# Reading a minibinder interface on an R3H domain protein

The target is an R3H domain-containing protein from the Parcubacteria group, and the sequence shown may be one domain of it.

Target sequence: MTDTQKVKKIIEEMLKIMNVPFDGVDINEGDEVSSTKFVIKTNDSAILIGTKGAHLLAFNHVVKKMAGKGKEEDGEATRFFVDVNNYQEKLEEELKNKAKIMCERARSFKVDIELEPMSSYERMIVHAALQNIPDIKTESKGEGRYRRVVIKYVESKESI

Starting binder, a minibinder of 68 residues: STDDIFDKLKDFIEEFPPDSSDESLKKFGEIAKEELEREIKKMKEGDPDRIDLIVFLKMVEKLLDYLQ

Computed backbone of the complex, before any changes:
Amino acid sequence: MTDTQKVKKIIEEMLKIMNVPFDGVDINEGDEVSSTKFVIKTNDSAILIGTKGAHLLAFNHVVKKMAGKGKEEDGEATRFFVDVNNYQEKLEEELKNKAKIMCERARSFKVDIELEPMSSYERMIVHAALQNIPDIKTESKGEGRYRRVVIKYVESKESI
Amino acid sequence: STDDIFDKLKDFIEEFPPDSSDESLKKFGEIAKEELEREIKKMKEGDPDRIDLIVFLKMVEKLLDYLQ
Repeated sequence: MTDTQKVKKIIEEMLKIMNVPFDGVDINEGDEVSSTKFVIKTNDSAILIGTKGAHLLAFNHVVKKMAGKGKEEDGEATRFFVDVNNYQEKLEEELKNKAKIMCERARSFKVDIELEPMSSYERMIVHAALQNIPDIKTESKGEGRYRRVVIKYVESKESI
Repeated sequence: STDDIFDKLKDFIEEFPPDSSDESLKKFGEIAKEELEREIKKMKEGDPDRIDLIVFLKMVEKLLDYLQ
């Protein structure tokens, strides 16, 4: 059984346990720069995503553990993620848009803005979304569940 | 409250990634299971958040079964 077929089988078993009907699990193979993406196609996506994406996060955690021995270095089982009807793509777009709105506010009023606490993955999305915006830099602040991105206004050239 | 349990569960997932030792994951999973069961027991059957906790519990139970 190929590694991708093993992961797909684990996903399908999980869906059965959760009593979630699905139309299929598509495999978008990764390459040198992108992870393999398993996309669950279902009309019941809300139950798989859960409040603030908590279910999808837990679903990925369990599938990744079951697919490998928890290798973090170079385990093929840890170089994939599971999505539902492209929810992660939509989540990333929403997060990017929120970050850009707050970034414009920071620039307009020349102030720092702290975003709400978010996961390390979400912080990475925000950092990447704002990395090329003039007069702005970002940093992560806080610890554990309180860790968040701070959008810092910095005068890159002449002020006043 | 249900927001508090989901926040706590997300914190656990971040602190105990899949590459954690099986012993750590088993301990995390058992704590999560007990917290979920306790919270579900307090909830009315019609509470929309109750179903969410039950689905989460099923995922935790699968992890624990795998780690046996």

The structures and binding effects described here are all computed predictions; none has been measured.

The target site is mostly helical. Its nonpolar part includes M14, I17, M18, I47, A54, L57, A58, F59, V62 and M66. Around it lie H55 and H61, the lysines K52, K64 and K65, and the loop residues N19 and T51.

Three binder helices and a loop cover this surface. From helix 1, F6, K10 and I13 reach target residues T51 to H61, while D7 forms a salt bridge with target K52. The loop holding F16 and P18 lies by target H61 and K65, and D22 and L25 of helix 2 also meet K65. Helix 3 supplies D52, V55, F56, M59, K62, L63 and Y66, which run along the nonpolar part.

Each variant below is compared with the template, meaning the best-ranked design so far.

## 1. K62->I

Q: Binder K62, on helix 3, packs against target M14, I17 and M66. What happens when this charged side chain becomes a branched, nonpolar one?

A: The variant ranks better and becomes the template. I62 keeps the contacts with target M14 and I17 and meets M18 in place of M66. The likely reason is polarity: a nonpolar side chain suits these nonpolar neighbours better than a lysine does.

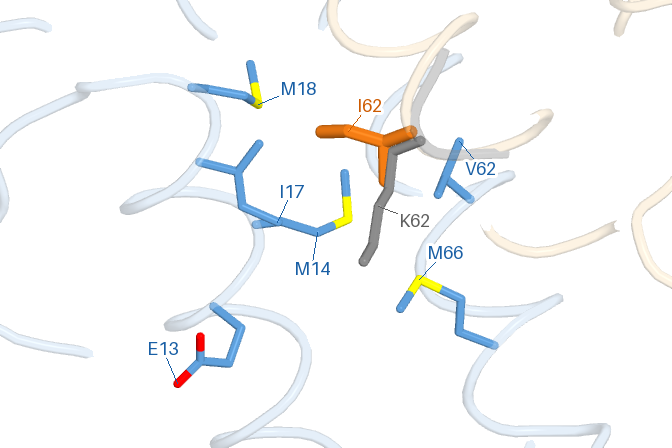
Close-up of K62->I, with the old side chain in gray, the new one in orange and target residues E13, M14, I17, M18, V62 and M66 in blue. Dashes in these pictures mark polar contacts in a single prediction; a bond that most other predictions lack is treated as absent in the text.

## 2. L25->D and Y66->M

Q: Binder L25, on helix 2, packs against target K65. Binder Y66, near the end of helix 3, lies against target M66 and K69. What if the first becomes an acid and the second a methionine?

A: Predicted affinity decreases sharply, so the template stays. The model finds no placement it trusts for either new residue. An acid near K65 looks reasonable on charge alone, but the pair also gives up a leucine and an aromatic ring. The two mutations came together, so the blame can't be assigned.

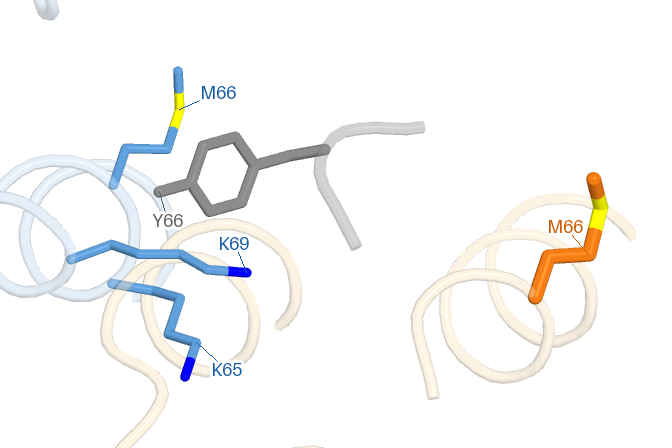
Close-up of Y66->M, laid onto the earlier design's pose, with target residues K65, M66 and K69.

## 3. D65->N

Q: Binder D65 is on helix 3 but has no steady contact with the target. Does removing its negative charge matter?

A: Hardly: the variant ranks level with the template, which is kept. N65 has no steady target contact either. A position that touches nothing probably has little direct say in binding.

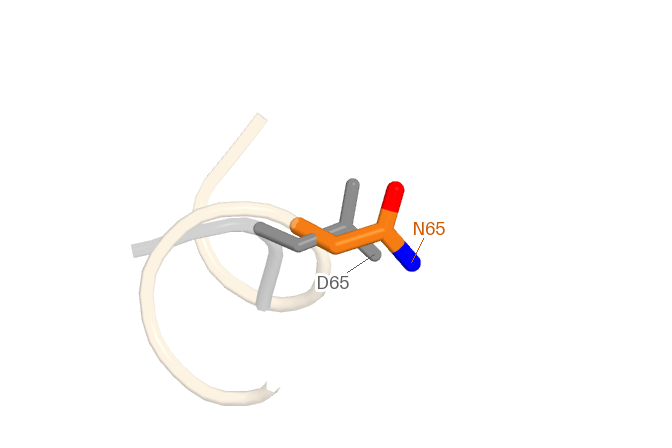
Close-up of D65->N, where no target residue is close enough to be drawn.

## 4. P18->Y

Q: Binder P18, in the loop after helix 1, packs against target H61, K64 and K65. Could a large aromatic residue cover the same patch?

A: By the model, this variant is much less likely to bind, and the template is unchanged. Y18 has no reliable predicted placement, so its contacts can't be read. Size is the plainest suspect, since tyrosine is much bulkier than the proline it replaces.

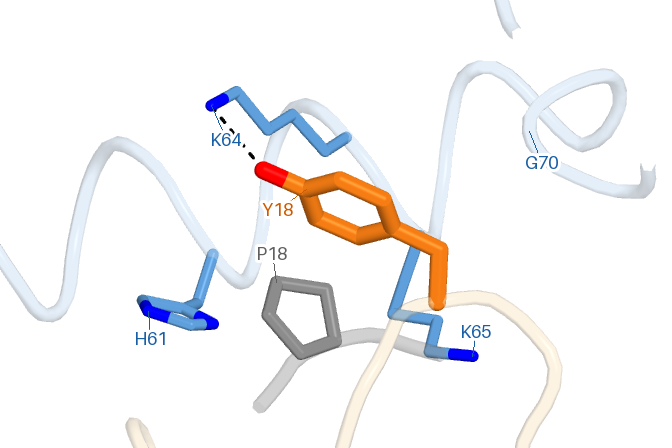
Close-up of P18->Y, with target residues H61, K64, K65 and G70.

## 5. F6->Y

Q: Binder F6, on helix 1, packs against target T51 and A54. What does adding a hydroxyl group to its ring do?

A: It gives a better predicted binder, and Y6 is carried forward. The ring still packs on T51 and A54, now also meets target H55, and forms a hydrogen bond with that histidine. Tyrosine probably suits this spot because it keeps the aromatic surface while adding a polar group beside polar neighbours.

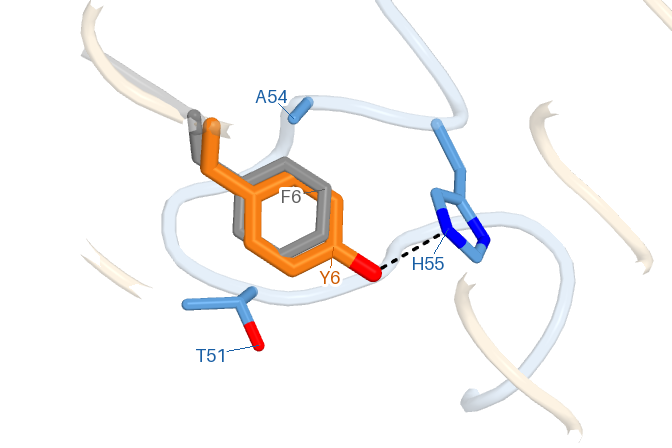
Close-up of F6->Y, with target residues T51, A54 and H55.

## 6. F16->M

Q: Binder F16 sits in the loop, where its backbone hydrogen-bonds to target H61. If the backbone makes the contact, can the side chain be swapped for methionine?

A: The variant ranks far lower, and F16 stays in the template. M16 has no steady target contact, so the backbone bond is gone. Nearby, P18 no longer packs on target H61 or K65, and Y6 loses H55, though S20 gains a backbone hydrogen bond to K65. Losing the aromatic ring may unsettle the loop, an indirect effect.

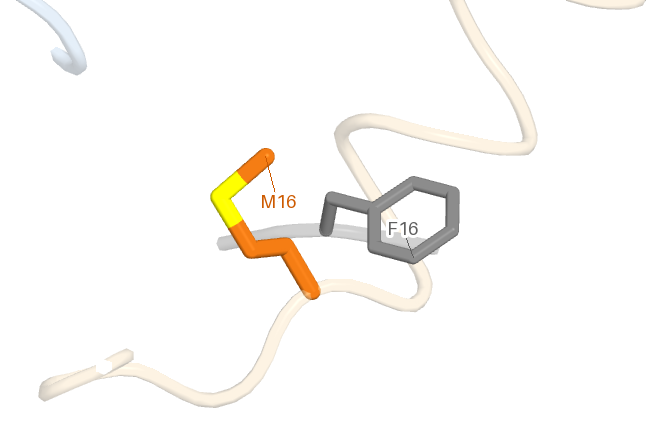
Close-up of F16->M, where no target residue is close enough to be drawn.

## 7. D22->L and F56->A

Q: Binder D22, on helix 2, forms a salt bridge with target K65. Binder F56, on helix 3, packs against target A54, H55 and A58. What if the acid becomes leucine and the phenylalanine shrinks to alanine?

A: This is a far poorer predicted binder, and neither mutation is kept. No trustworthy placement emerges for L22 or A56. One mutation removes a charge that complements a lysine, and the other removes a large aromatic side chain. Either loss could hurt, and the pair doesn't separate them.

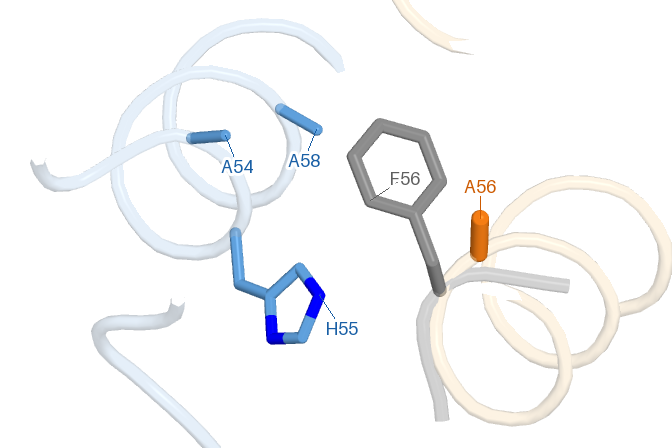
Close-up of F56->A, with target residues A54, H55 and A58.

## 8. I51->T and D52->P

Q: These neighbours are on helix 3. Binder I51 only grazes target I47, while D52 packs on target H55 and hydrogen-bonds to it through its backbone. What do threonine and proline do here?

A: Predicted affinity increases, and both mutations enter the template. P52 keeps the backbone hydrogen bond to H55 and now packs on I47, while T51 has no steady contact. There are losses too: Y6 gives up its hydrogen bond to H55, and D11 its packing on target R145. Nonpolar proline probably suits I47 better than an acid does, but the share owed to T51 is unknown.

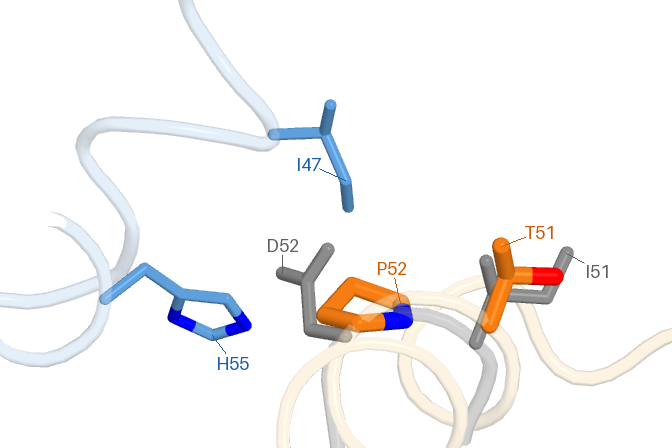
Close-up of I51->T and D52->P, with target residues I47 and H55.

## 9. V55->D

Q: Binder V55, on helix 3, packs against target I47 and H55. Would an acid be accepted there?

A: No, by the model: the variant ranks far worse, and V55 remains. D55 has no dependable predicted placement. The likely problem is a negative charge set against nonpolar I47, where valine had matched it.

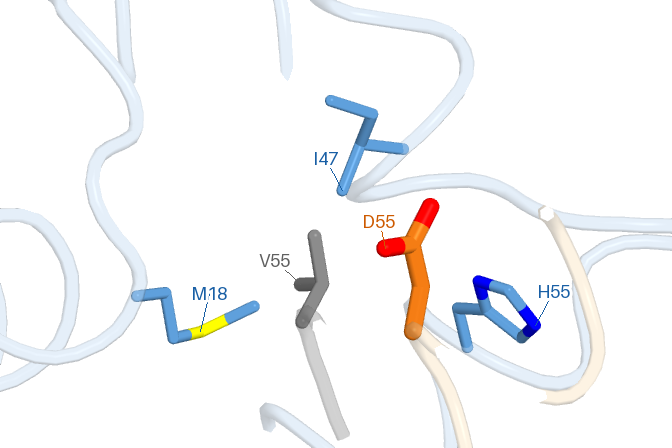
Close-up of V55->D, with target residues M18, I47 and H55.

## 10. D7->N and I13->E

Q: On helix 1, binder D7 forms a salt bridge with target K52, and binder I13 packs against target L57, A58 and H61. What if D7 loses its charge and I13 gains one?

A: The variant is far less likely to bind, by the model, and the template holds. Neither N7 nor E13 is placed with confidence. Asparagine can't form the salt bridge, and glutamate is a poor match for L57 and A58. Both ideas are plausible, and this pair can't choose between them.

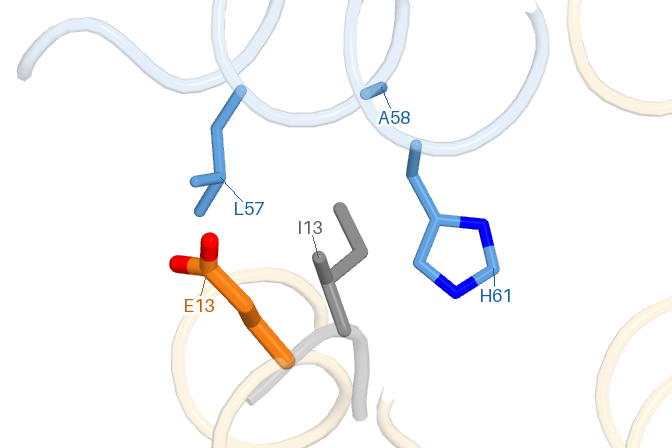
Close-up of I13->E, laid onto the earlier design's pose, with target residues L57, A58 and H61.

## 11. I13->E and P52->N

Q: I13->E returns with a different partner. Binder I13 still packs on target L57, A58 and H61, while P52 packs on target I47 and hydrogen-bonds to H55 through its backbone. How does a variant with E13 and N52 fare?

A: It ranks far lower than the template, which carries on. Again, neither new residue has a reliable placement. A charge facing nonpolar L57 and A58 would account for this result and the previous one, but E13 has not been tried alone, and N52 also replaces a nonpolar residue with a polar one.

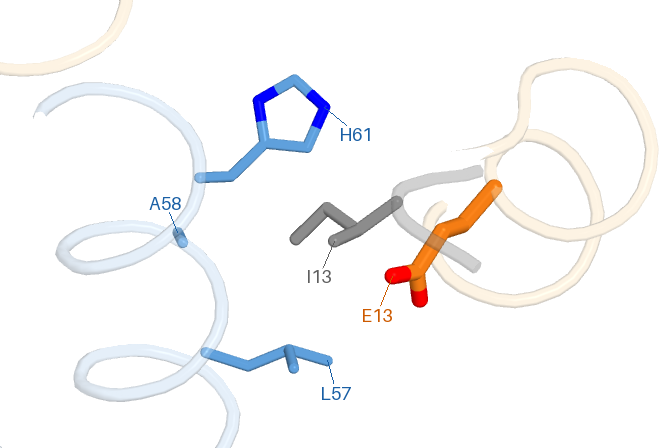
Close-up of I13->E, laid onto the earlier design's pose, with target residues L57, A58 and H61.

## 12. F16->W and F56->R

Q: Binder F16 offers its backbone to target H61, and F56 packs on target A54, H55 and A58. What if the loop residue becomes a larger aromatic and the helix 3 residue a long, charged one?

A: Predicted affinity drops a long way, and both phenylalanines stay. The model is unsure where W16 and R56 go. Arginine brings charge to a spot that held an aromatic ring beside two alanines, which may be the trouble, but tryptophan's extra size could matter as well.

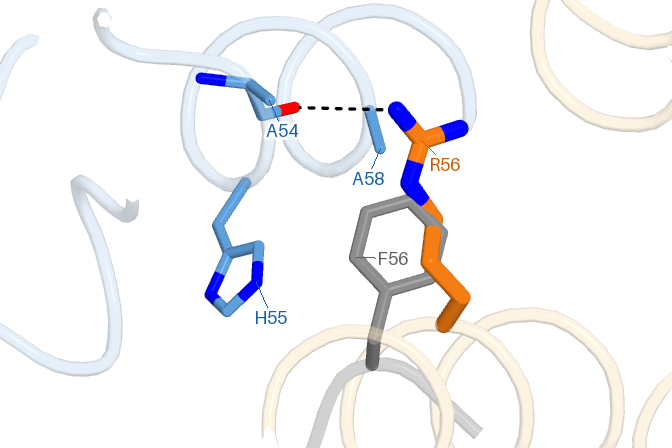
Close-up of F56->R, with target residues A54, H55 and A58.

## 13. P17->E

Q: Binder P17, in the loop, makes only slight contact with target H61. Is it free to become glutamate?

A: Apparently not: this is a much poorer predicted binder, and P17 is retained. E17 has no steady contact, and the visible losses are at its neighbours. K10 no longer packs on target A54, and P18 loses H61 and K65. Swapping a compact nonpolar residue for a charged one may disturb the loop around it.

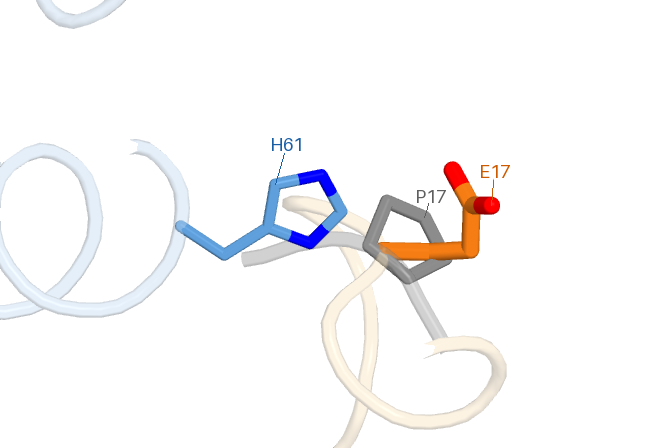
Close-up of P17->E, with target residue H61.

## 14. M59->W

Q: Binder M59, on helix 3, packs against target M18, H55, A58 and F59. Would a bigger aromatic side chain fill the site better?

A: The variant ranks far worse, so M59 stays. W59 does pack on target M14, M18, A58 and F59, but not on H55. Elsewhere, Y6 loses H55, P52 loses I47 and L63 loses V62. Tryptophan is probably too large here, gaining local contact at its neighbours' expense.

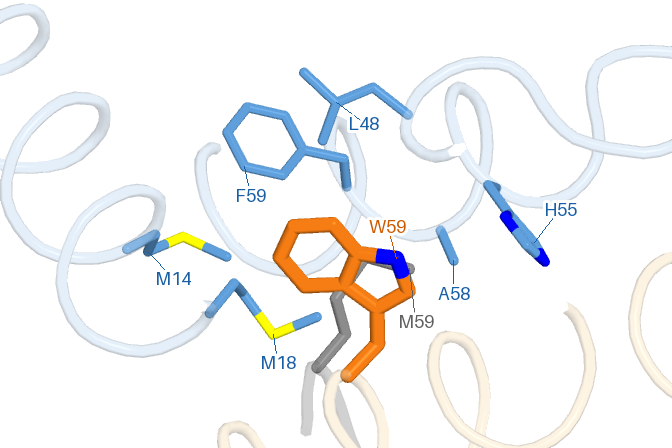
Close-up of M59->W, with target residues M14, M18, L48, H55, A58 and F59.

## 15. K58->F

Q: Binder K58, on helix 3, packs against target M18. Since M18 is nonpolar, does phenylalanine do better?

A: Predicted affinity decreases greatly, and the lysine is kept. F58 only brushes M18, and L63 stops packing on target V62. Those changes are small beside the size of the drop, so the contacts explain it only in part.

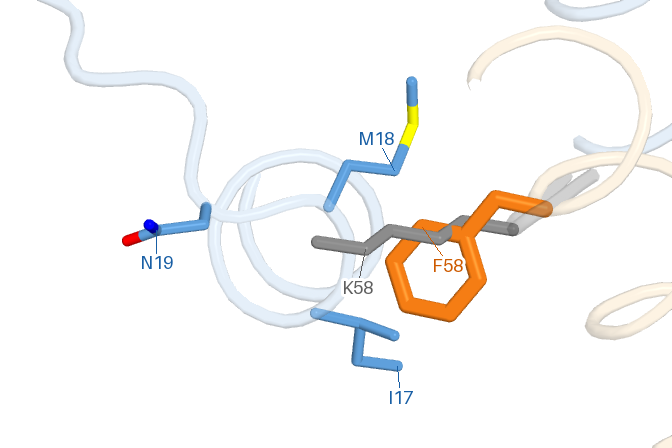
Close-up of K58->F, with target residues I17, M18 and N19.

## 16. K10->L and L25->Q

Q: Binder K10, on helix 1, packs on target A54 and L57, and its side chain hydrogen-bonds to the backbone of K52. Binder L25, on helix 2, packs on target K65. What if one turns nonpolar and the other polar?

A: The variant ranks about even with the template, which is not replaced. L10 packs on K52 and A54 but loses the hydrogen bond and L57. Q25 still packs on K65 and adds a hydrogen bond to H61. D7 gains a salt bridge with target R145, S20 a backbone hydrogen bond to K65, and F28 a contact with H61, which I13 gives up. Gains and losses seem to offset each other.

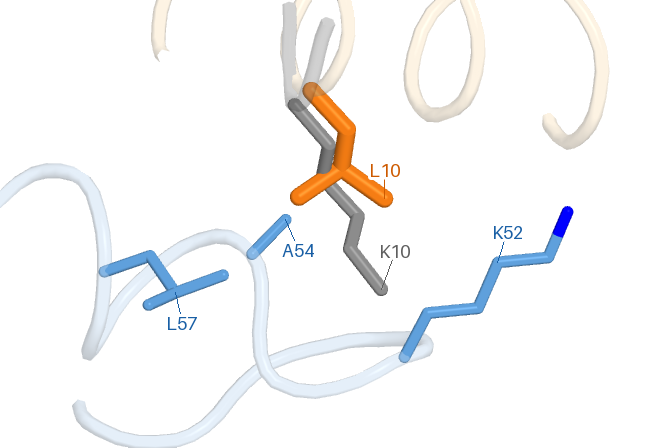
Close-up of K10->L, with the old binder laid onto the new pose and target residues K52, A54 and L57.

## 17. S20->E

Q: Binder S20, in the loop, just grazes target K65. Does a negative charge beside that lysine help?

A: It does not, by the model: the variant ranks far worse, and S20 stays. E20 touches K65 as lightly as serine did, and Y6 even regains its hydrogen bond to target H55. The contacts don't explain the drop.

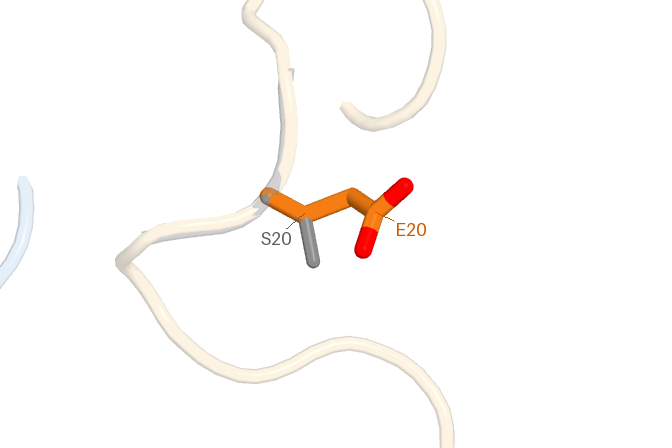
Close-up of S20->E, with the old binder laid onto the new pose and no target residue close enough to be drawn.

## The best-ranked design

The final design carries F6->Y, I51->T, D52->P and K62->I. It ranks far better than the starting binder, and its interface is predicted with confidence.

Final binder: STDDIYDKLKDFIEEFPPDSSDESLKKFGEIAKEELEREIKKMKEGDPDRTPLIVFLKMVEILLDYLQ

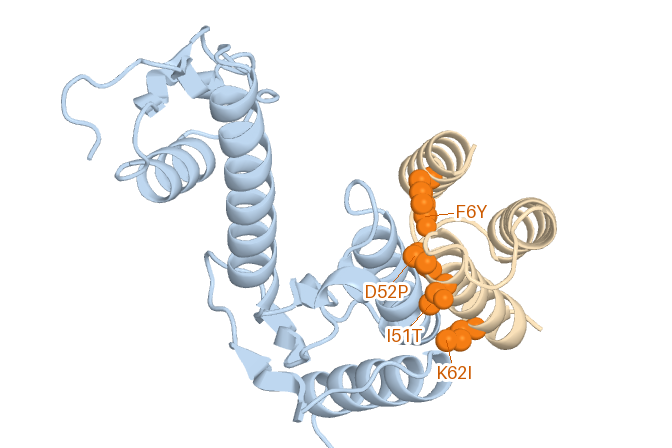
The whole final complex, with the target in pale blue, the binder in pale orange and the side chains that differ from the start as orange spheres.

## What this target wants from a binder

The predictions favor a nonpolar face on helix 3. Position 62 does better with isoleucine than lysine beside target M14, I17 and M18. Position 55 wants a nonpolar residue such as valine against I47, and an acid there should be avoided. Position 59 favors methionine over the bulkier tryptophan. Proline at 52 looks useful, though it arrived together with T51.

On helix 1, position 6 favors tyrosine against T51, A54 and H55. Its hydrogen bond to H55 is not a reliable guide, since it is absent from the final design and present in a variant that ranks far worse.

Some lessons remain likely rather than settled. Changes at I13 and F56 appear only in pairs that rank far worse, which suggests keeping a nonpolar side chain at 13 and a large aromatic one at 56. The same doubt covers Y66 and the acids D7 and D22, which pair with target K52 and K65.

The loop is sensitive. Phenylalanine at 16, prolines at 17 and 18 and serine at 20 are each favored over the single replacements tried, even where they touch the target little. K58 also seems best left alone.

There is freedom too. Position 65 accepts a neutral residue, and positions 10 and 25 tolerate leucine and glutamine when changed together. Above all, the predictions favor matching nonpolar side chains to the nonpolar patch, and they warn against judging a mutation by its own contacts alone.